The target is a DUF4154 domain-containing protein from Roseateles. Its binding site spans helices, strands and loops, with hydrophobic patches among charged, mostly basic side chains.

Target sequence: MRGSRAAVRGRAGWRWRAGCTILLGLLSGQPAMAQSASPEALKAEVVYRLLMFVTWPADRELAGRPLQLCTLGEGRMDSALQSLAGRPIRHLTVDVRPQARADQLAGCHLLYLPTPQPALRPVLADLPVLVVSDVAVMLEQGAMINLQIEDGRIVFDVDLDAARRVGLAISTKLLRLARYVRHQTTSP

Starting minibinder, 68 residues: ERRRREEEYRILIEGFRRFGLLPFPNPFGDDDDEIDDEAILAAMSPQDRRDYLRFKALFRRMFGALAQ

Predicted starting complex, target first:
Amino acid sequence: MRGSRAAVRGRAGWRWRAGCTILLGLLSGQPAMAQSASPEALKAEVVYRLLMFVTWPADRELAGRPLQLCTLGEGRMDSALQSLAGRPIRHLTVDVRPQARADQLAGCHLLYLPTPQPALRPVLADLPVLVVSDVAVMLEQGAMINLQIEDGRIVFDVDLDAARRVGLAISTKLLRLARYVRHQTTSP
Amino acid sequence: ERRRREEEYRILIEGFRRFGLLPFPNPFGDDDDEIDDEAILAAMSPQDRRDYLRFKALFRRMFGALAQ
């Protein structure tokens, strides 16, 4: 009898869909996402996109392991960066570690560094960790990417030599978006 | 002006979440990497198409300053 083998567009499937719609209707009573329309939220979205243009050493991008974003707990972007947890990136998933300690930085792929941290410099010197800041002076204080919003425009500067020294590769497509790319050359 | 700025941030944030990498496959719009999004646009509902085009225009203005 018709119907037990619901055709691809079978009406039995629609009846099941209607029942599922009622359940989804109940779940859609979840609170509307609290969309923060702040500069920090926008910068966090941009940080997520930047990850797609950065390549870590192969042993840092193993399947089943997170791409670890680390924050120190004192920065303006900390809460906004936490919203990135669970997002896919290549074959990895973003995880966010708040209030990271120095002994945890070896596990980070990205560190948000809003202030100078001289005690962290020797720790970070040999780690393939992308150091990102939204405070302009930080490009001279250990940041590899400095991200600003100026007059409603996103602007970032890149210290390419610093990234390369720790084994990070930055796509030229990202570098072409940068306002400034530092590659340390000693004037002869 | 604050309200306009906040609305622009909202459009960009929601656009990134809804449309992913569509305007971002090559942010410079390299001819080789320029995605022909006309087929993608044709598959969108009229509302999604309007929202995408609004997002794309704002995204280009945001990153257009970087390209200058």
């Amino acid at each position: 009898m018709r119907g037990s083998r619901a055709a691809v567009r079978g009406r039995a499937g629609w009846r099941w869909r209607a029942g599922c719609t009622i359940l989804l209707g109940l779940l859609s009573g979840q609170p509307a996402m609290a969309q923060s329309a702040s500069p920090e939220a926008l910068k966090a979205e941009v940080v997520y996109r930047l990850l797609m243009f950065v390549t870590w050493p192969a042993d840092r991008e193993l399947a089943g392991r997170p791409l670890q974003l680390c924050t120190l707990g004192e920065g303006r972007m900390d809460s906004a960066l936490q919203s990135l947890a669970g997002r896919p990136i290549r074959h990895l998933t973003v995880d966010v570690r708040p209030q990271a300690r120095a002994d945890q930085l070896a596990g980070c792929h990205l560190l948000y560094l809003p202030t100078p941290q001289p005690a962290l410099r020797p720790v970070l010197a040999d780690l393939p960790v992308l150091v990102v800041s939204d405070v302009a002076v930080m490009l001279e204080q250990g940041a590899m990417i400095n991200l600003q919003i100026e007059d409603g425009r996103i602007v970032f500067d890149v210290d390419l030599d610093a990234a390369r020294r720790v084994g990070l590769a930055i796509s030229t497509k990202l570098l072409r978006l940068a306002r400034y790319v530092r590659h340390q050359t000693t004037s002869p | 002006e604050r309200r306009r700025r906040e609305e622009e941030y909202r459009i960009l944030i929601e656009g990134f979440r809804r449309f992913g990498l569509l305007p971002f496959p090559n942010p410079f719009g390299d001819d080789d990497d320029e995605i022909d999004d006309e087929a993608i646009l044709a598959a969108m509902s009229p509302q999604d198409r309007r929202d995408y085009l609004r997002f794309k225009a704002l995204f280009r203005r945001m990153f257009g300053a970087l390209a200058q």

Every structure here is computed rather than measured, as is every gain, loss or tie. Each variant modifies the working design, the best binder so far, and is compared with it.

## Variant 1

Problem: Binder Ile13, in the first helix, rests against target Ala37, Ala41, Leu42 and Glu45. Loop residue Phe24 lies on target Arg49 and Phe53. What does Ile13→Tyr + Phe24→Asp do?

Solution: It brings a large predicted loss, with no reliable pose. Tyrosine may crowd a snug site, and aspartate may suit an aromatic patch poorly, but their effects cannot be separated.

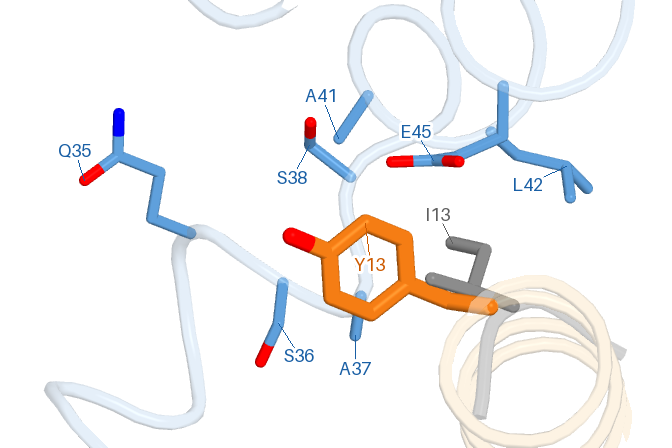
Ile13→Tyr, with the old side chain gray, the new one orange, and target residues including Ala41, Leu42 and Glu45 blue. The close-ups each come from a single predicted structure, whose polar contacts are dashed; a bond that most other predictions lack is treated as absent in the text.

## Variant 2

Problem: Binder Tyr9, in the first helix, nestles among target Ala37, Pro39, Leu42 and Ile149, while loop residue Phe28 grazes target Lys173. How does Tyr9→Val + Phe28→Glu fare?

Solution: The pair is predicted to impair binding. The binder cannot be placed with confidence, perhaps because valine is too short to fill the ring's space.

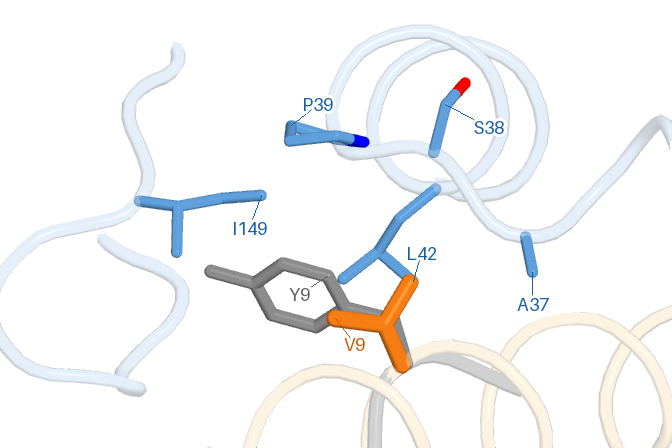
Tyr9→Val beside target Ala37, Pro39, Leu42 and Ile149.

## Variant 3

Problem: Asn26, in the binder's long loop, brushes target Lys173. Does Asn26→Tyr matter?

Solution: It is predicted to be harmless, but is not kept. Tyrosine finds no lasting partner. Other changes may cancel out: binder Phe63 gains target Phe156, while binder Pro27 and Met62 lose target Phe53 and Arg153, respectively.

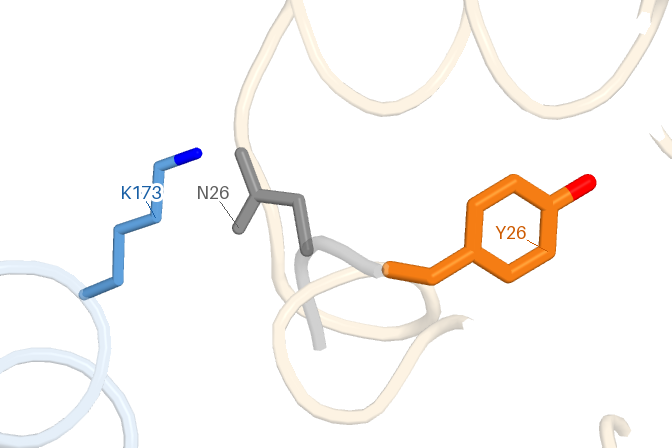
Asn26→Tyr near target Lys173.

## Variant 4

Problem: Ala65, in the binder's tail, leans on target Arg153. What follows from Ala65→Glu?

Solution: Predicted binding is about the same, so alanine stays. Glutamate makes no stable contact, which suggests that a nearby opposite charge does not guarantee a salt bridge.

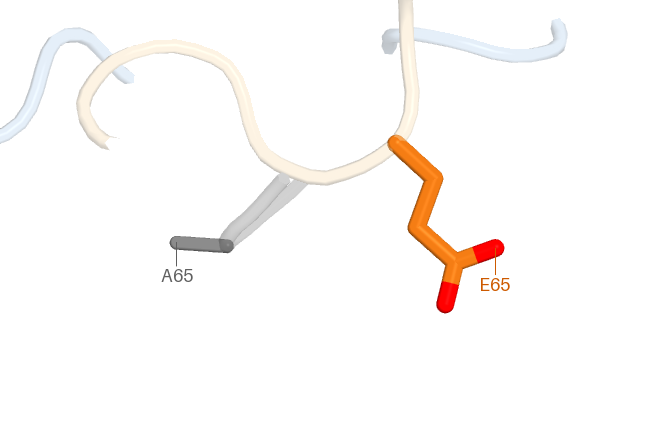
Ala65→Glu, with the old binder overlaid on the new pose.

## Variant 5

Problem: Neither Gly29 in the binder's loop nor Gly64 in its tail holds the target steadily. What about Gly29→Ser + Gly64→Tyr?

Solution: This is a predicted gain, and both substitutions enter the working design. Ser29 makes a backbone hydrogen bond with target Lys173, and Tyr64 skims target Arg153. Replacing flexible glycines may steady these segments, though neither substitution can be credited alone.

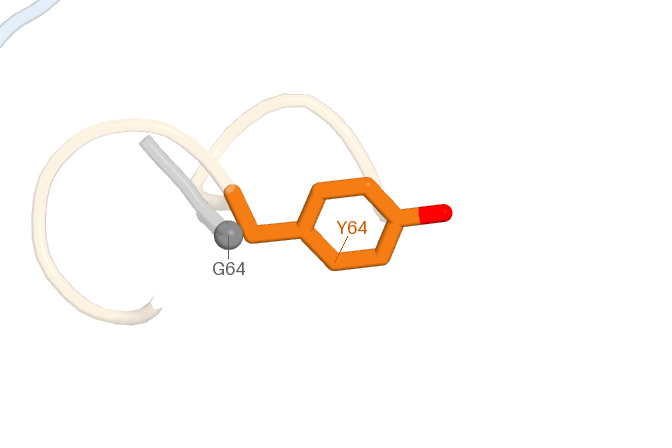
Gly64→Tyr, with no target residue close enough to draw.

## Variant 6

Problem: Binder Phe28 has only glancing contact with target Lys173. How does Phe28→Leu compare?

Solution: The two are about level by the score, and phenylalanine stays. Leucine makes the same faint contact, so the ring seems to contribute little here.

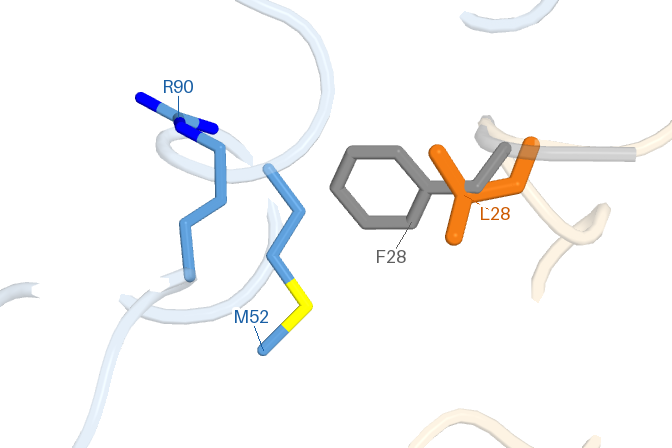
Phe28→Leu with target Met52 and Arg90.

## Variant 7

Problem: Binder Arg5, in the first helix, lies against target Asp151 and Gly152. Loop residue Asp32 forms a salt bridge with target Arg176, and Arg61, in the third helix, grazes target Arg153. What comes of Arg5→His + Asp32→Glu + Arg61→Leu?

Solution: The combination is predicted to destabilize the complex. His5 retains only target Gly152, and Glu32 merely brushes target Lys173 and Arg176. Losing the charged contacts may outweigh Leu61's new backbone hydrogen bond with target Arg153.

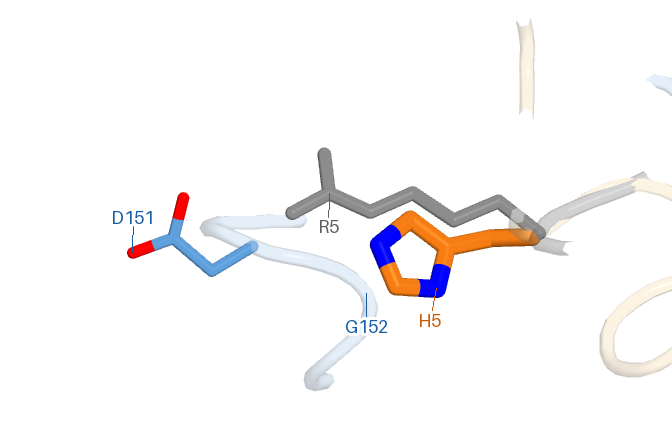
Arg5→His beside target Asp151 and Gly152, with the old binder overlaid.

## Variant 8

Problem: Leu21, late in the binder's first helix, sits against target Met52. What is the effect of Leu21→Phe?

Solution: It is predicted to improve binding and is carried forward. The partner is still target Met52. A ring may fit that methionine better in this pose, but the contacts alone do not explain the gain.

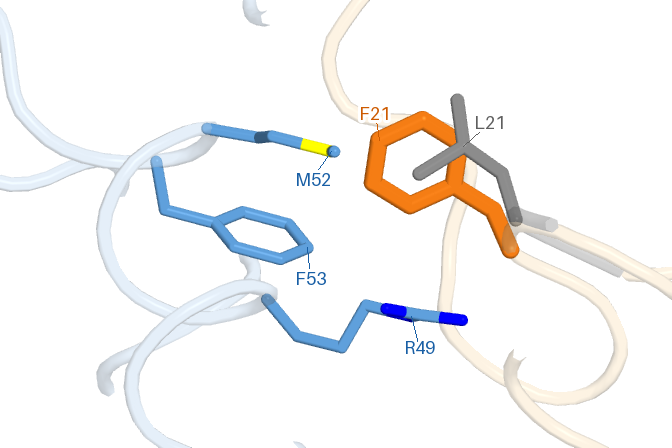
Leu21→Phe beside target Arg49, Met52 and Phe53.

## Variant 9

Problem: Binder Asp32 now lies against target Lys173 in a salt bridge. What happens with Asp32→Gln?

Solution: The predicted effect is neutral, and aspartate remains. Uncharged glutamine only skims target Lys173 and Arg176, so this particular bridge appears dispensable.

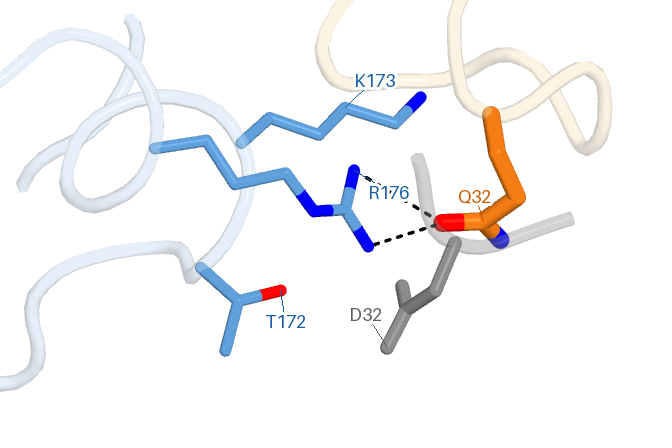
Asp32→Gln near target Thr172, Lys173 and Arg176.

## Variant 10

Problem: Binder Pro23, ending the first helix, has no regular target partner. In the loop, Phe28 grazes target Arg90 and Asp31 grazes target Lys173. Where does Pro23→Leu + Phe28→Leu + Asp31→Glu stand?

Solution: It is far superior by the score and becomes the working design. The pose shifts. Leu28 settles on target Phe53 and Arg90, Glu31 makes a backbone hydrogen bond with target Lys173, and Leu23 still lacks a partner. Binder Pro27 gains a backbone hydrogen bond with target Ser171, and binder Asp33 a salt bridge with target Lys173, although some packing elsewhere is lost.

A better seated loop is the likely reason. Since Phe28→Leu alone was neutral earlier, any benefit from it probably depends on its surroundings.

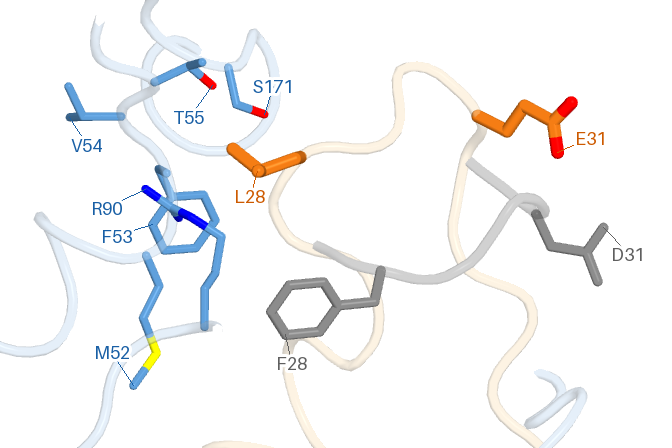
Phe28→Leu + Asp31→Glu near target Phe53, Arg90 and Ser171, with the old binder overlaid.

## Variant 11

Problem: Binder Phe21 now just reaches target Arg49. In the tail, Tyr64 shares a backbone-to-backbone hydrogen bond with target Ile154 and rests on target Val155 and Arg179, while Leu66 meets target Leu177. What does Phe21→Leu + Tyr64→Gly + Leu66→Ala do?

Solution: It is predicted to be harmful. In a shifted pose, Leu21 meets target Met52 and Ala66 keeps target Leu177, but Gly64 only brushes target Arg153. Losing tyrosine's hold on the strand is a plausible cause, though it is not tested alone.

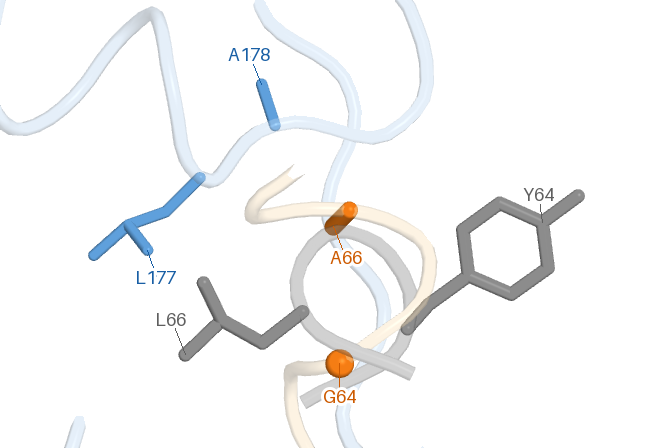
Tyr64→Gly + Leu66→Ala near target Leu177 and Ala178, with the old binder overlaid.

## Variant 12

Problem: Binder loop residue Glu34 has no persistent target contact, and binder Arg61 lightly touches target Arg153. How does Glu34→Trp + Arg61→Glu fare?

Solution: The variant is inferior by the score. Trp34 grazes target Arg176, Glu61 makes a backbone hydrogen bond with target Arg153, and binder Asp30 gains a hydrogen bond to target Thr172. These added contacts leave the loss unexplained.

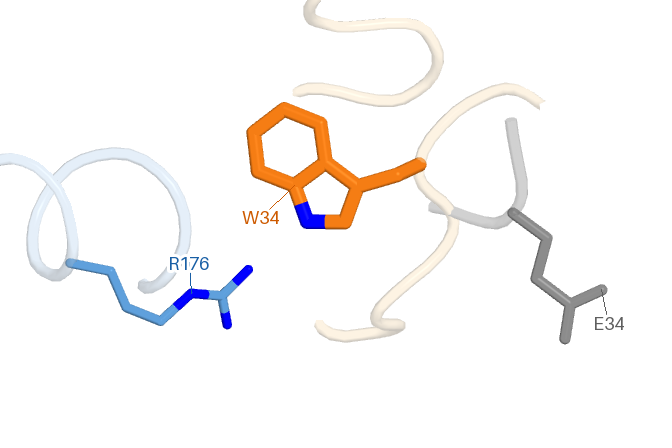
Glu34→Trp near target Arg176, with the old binder overlaid.

## Variant 13

Problem: Binder Arg17, in the first helix, forms a salt bridge with target Glu45, close to the like charge of target Arg87. Binder Pro27 covers target Met52 and Phe53 and has a backbone hydrogen bond with target Ser171. What follows from Arg17→Thr + Pro27→Ile?

Solution: A large predicted loss results. Thr17 scarcely reaches target Glu45 and Arg49, Ile27 only skims target Lys173, and binder Leu28 leaves target Arg90. Both the broken bridge and the loss of proline's rigid fit may contribute.

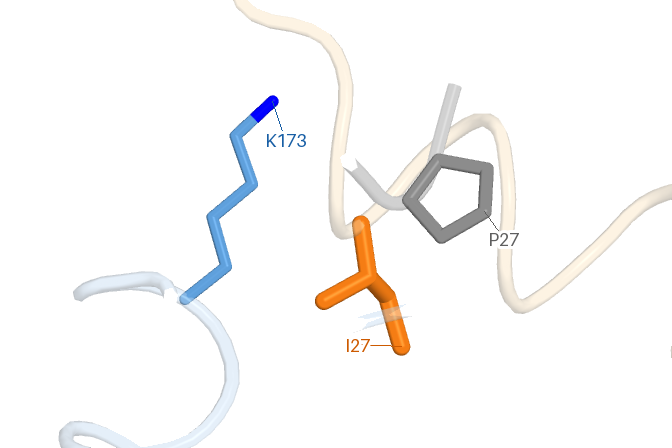
Pro27→Ile near target Lys173, with the old binder overlaid.

## Variant 14

Problem: Binder Ser29 has a backbone hydrogen bond with target Lys173. What does Ser29→Asp do beside that lysine?

Solution: It is predicted to impair binding severely. The bond survives, but the pose shifts: binder Pro27 loses target Ser171, and binder Leu28 loses target Phe53 and Arg90, despite new packing by binder Phe16 and Met62. Another negative charge in an already acidic loop may disturb its shape.

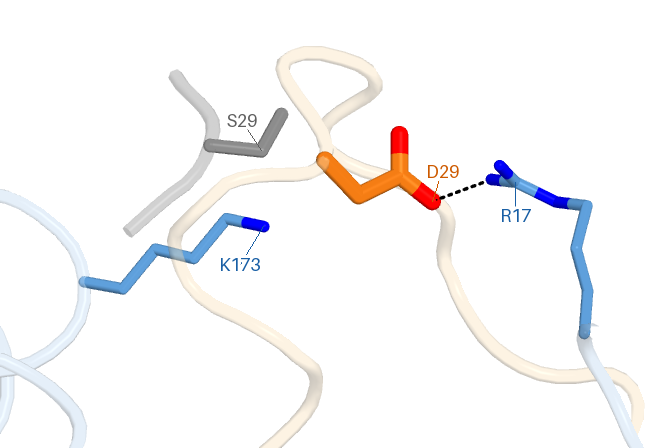
Ser29→Asp with the target's Arg17 and Lys173.

## Variant 15

Problem: Binder Phe21 makes light contact with target Arg49. What happens when Phe21→Gly removes its side chain?

Solution: Predicted binding hardly changes, and phenylalanine is retained. Gly21 still grazes target Arg49, while binder Phe16 gains target Leu42 and Val46. That packing may compensate, or the ring that helped earlier may matter less since the pose shifted.

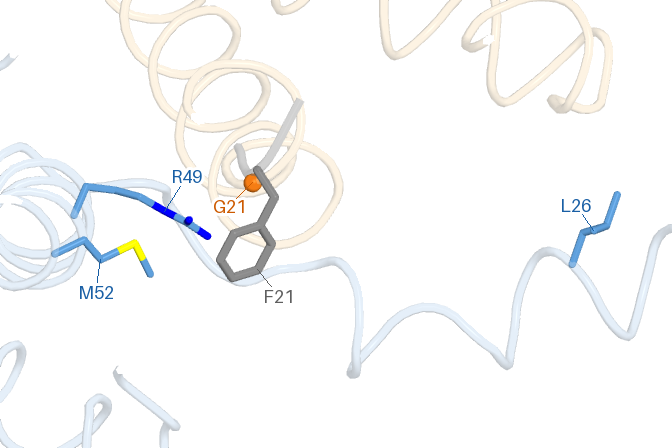
Phe21→Gly with the target's Leu26, Arg49 and Met52.

## What the predictions favor

The best design is variant 10, far superior to the start by the score and with a confidently predicted interface. It carries Leu21→Phe + Pro23→Leu + Phe28→Leu + Gly29→Ser + Asp31→Glu + Gly64→Tyr.

Final sequence: ERRRREEEYRILIEGFRRFGFLLFPNPLSDEDDEIDDEAILAAMSPQDRRDYLRFKALFRRMFYALAQ

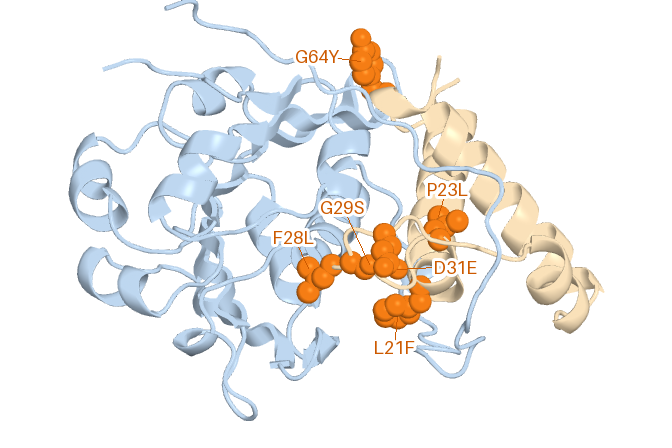
The final complex, with the target pale blue, the binder pale orange, and side chains that differ from the start as orange spheres.

In the binder's first helix, the predictions favor aromatic Tyr9 and aliphatic Leu12 and Ile13 around target Leu42, with Phe16 on target Arg49 and positive Arg17 opposite target Glu45.

In the loop, they favor hydrophobic Phe24, Pro27 and Leu28 around target Phe53, followed by a small, neutral Ser29. Backbone hydrogen bonds and acidic Asp33 engage target Lys173. In the tail, they favor backbone pairing with target Ile154, aromatic Tyr64 against target Val155 and Arg179, and nonpolar side chains on target Leu177.

Binder positions 21, 26, 32 and 65 each tolerate a substitution in at least one setting. The clearest thing to avoid is aspartate at binder position 29. Combined substitutions also argue, less directly, against shrinking binder Tyr9 or Tyr64, enlarging Ile13, putting a charge in place of Phe24, or replacing Arg17 and Pro27.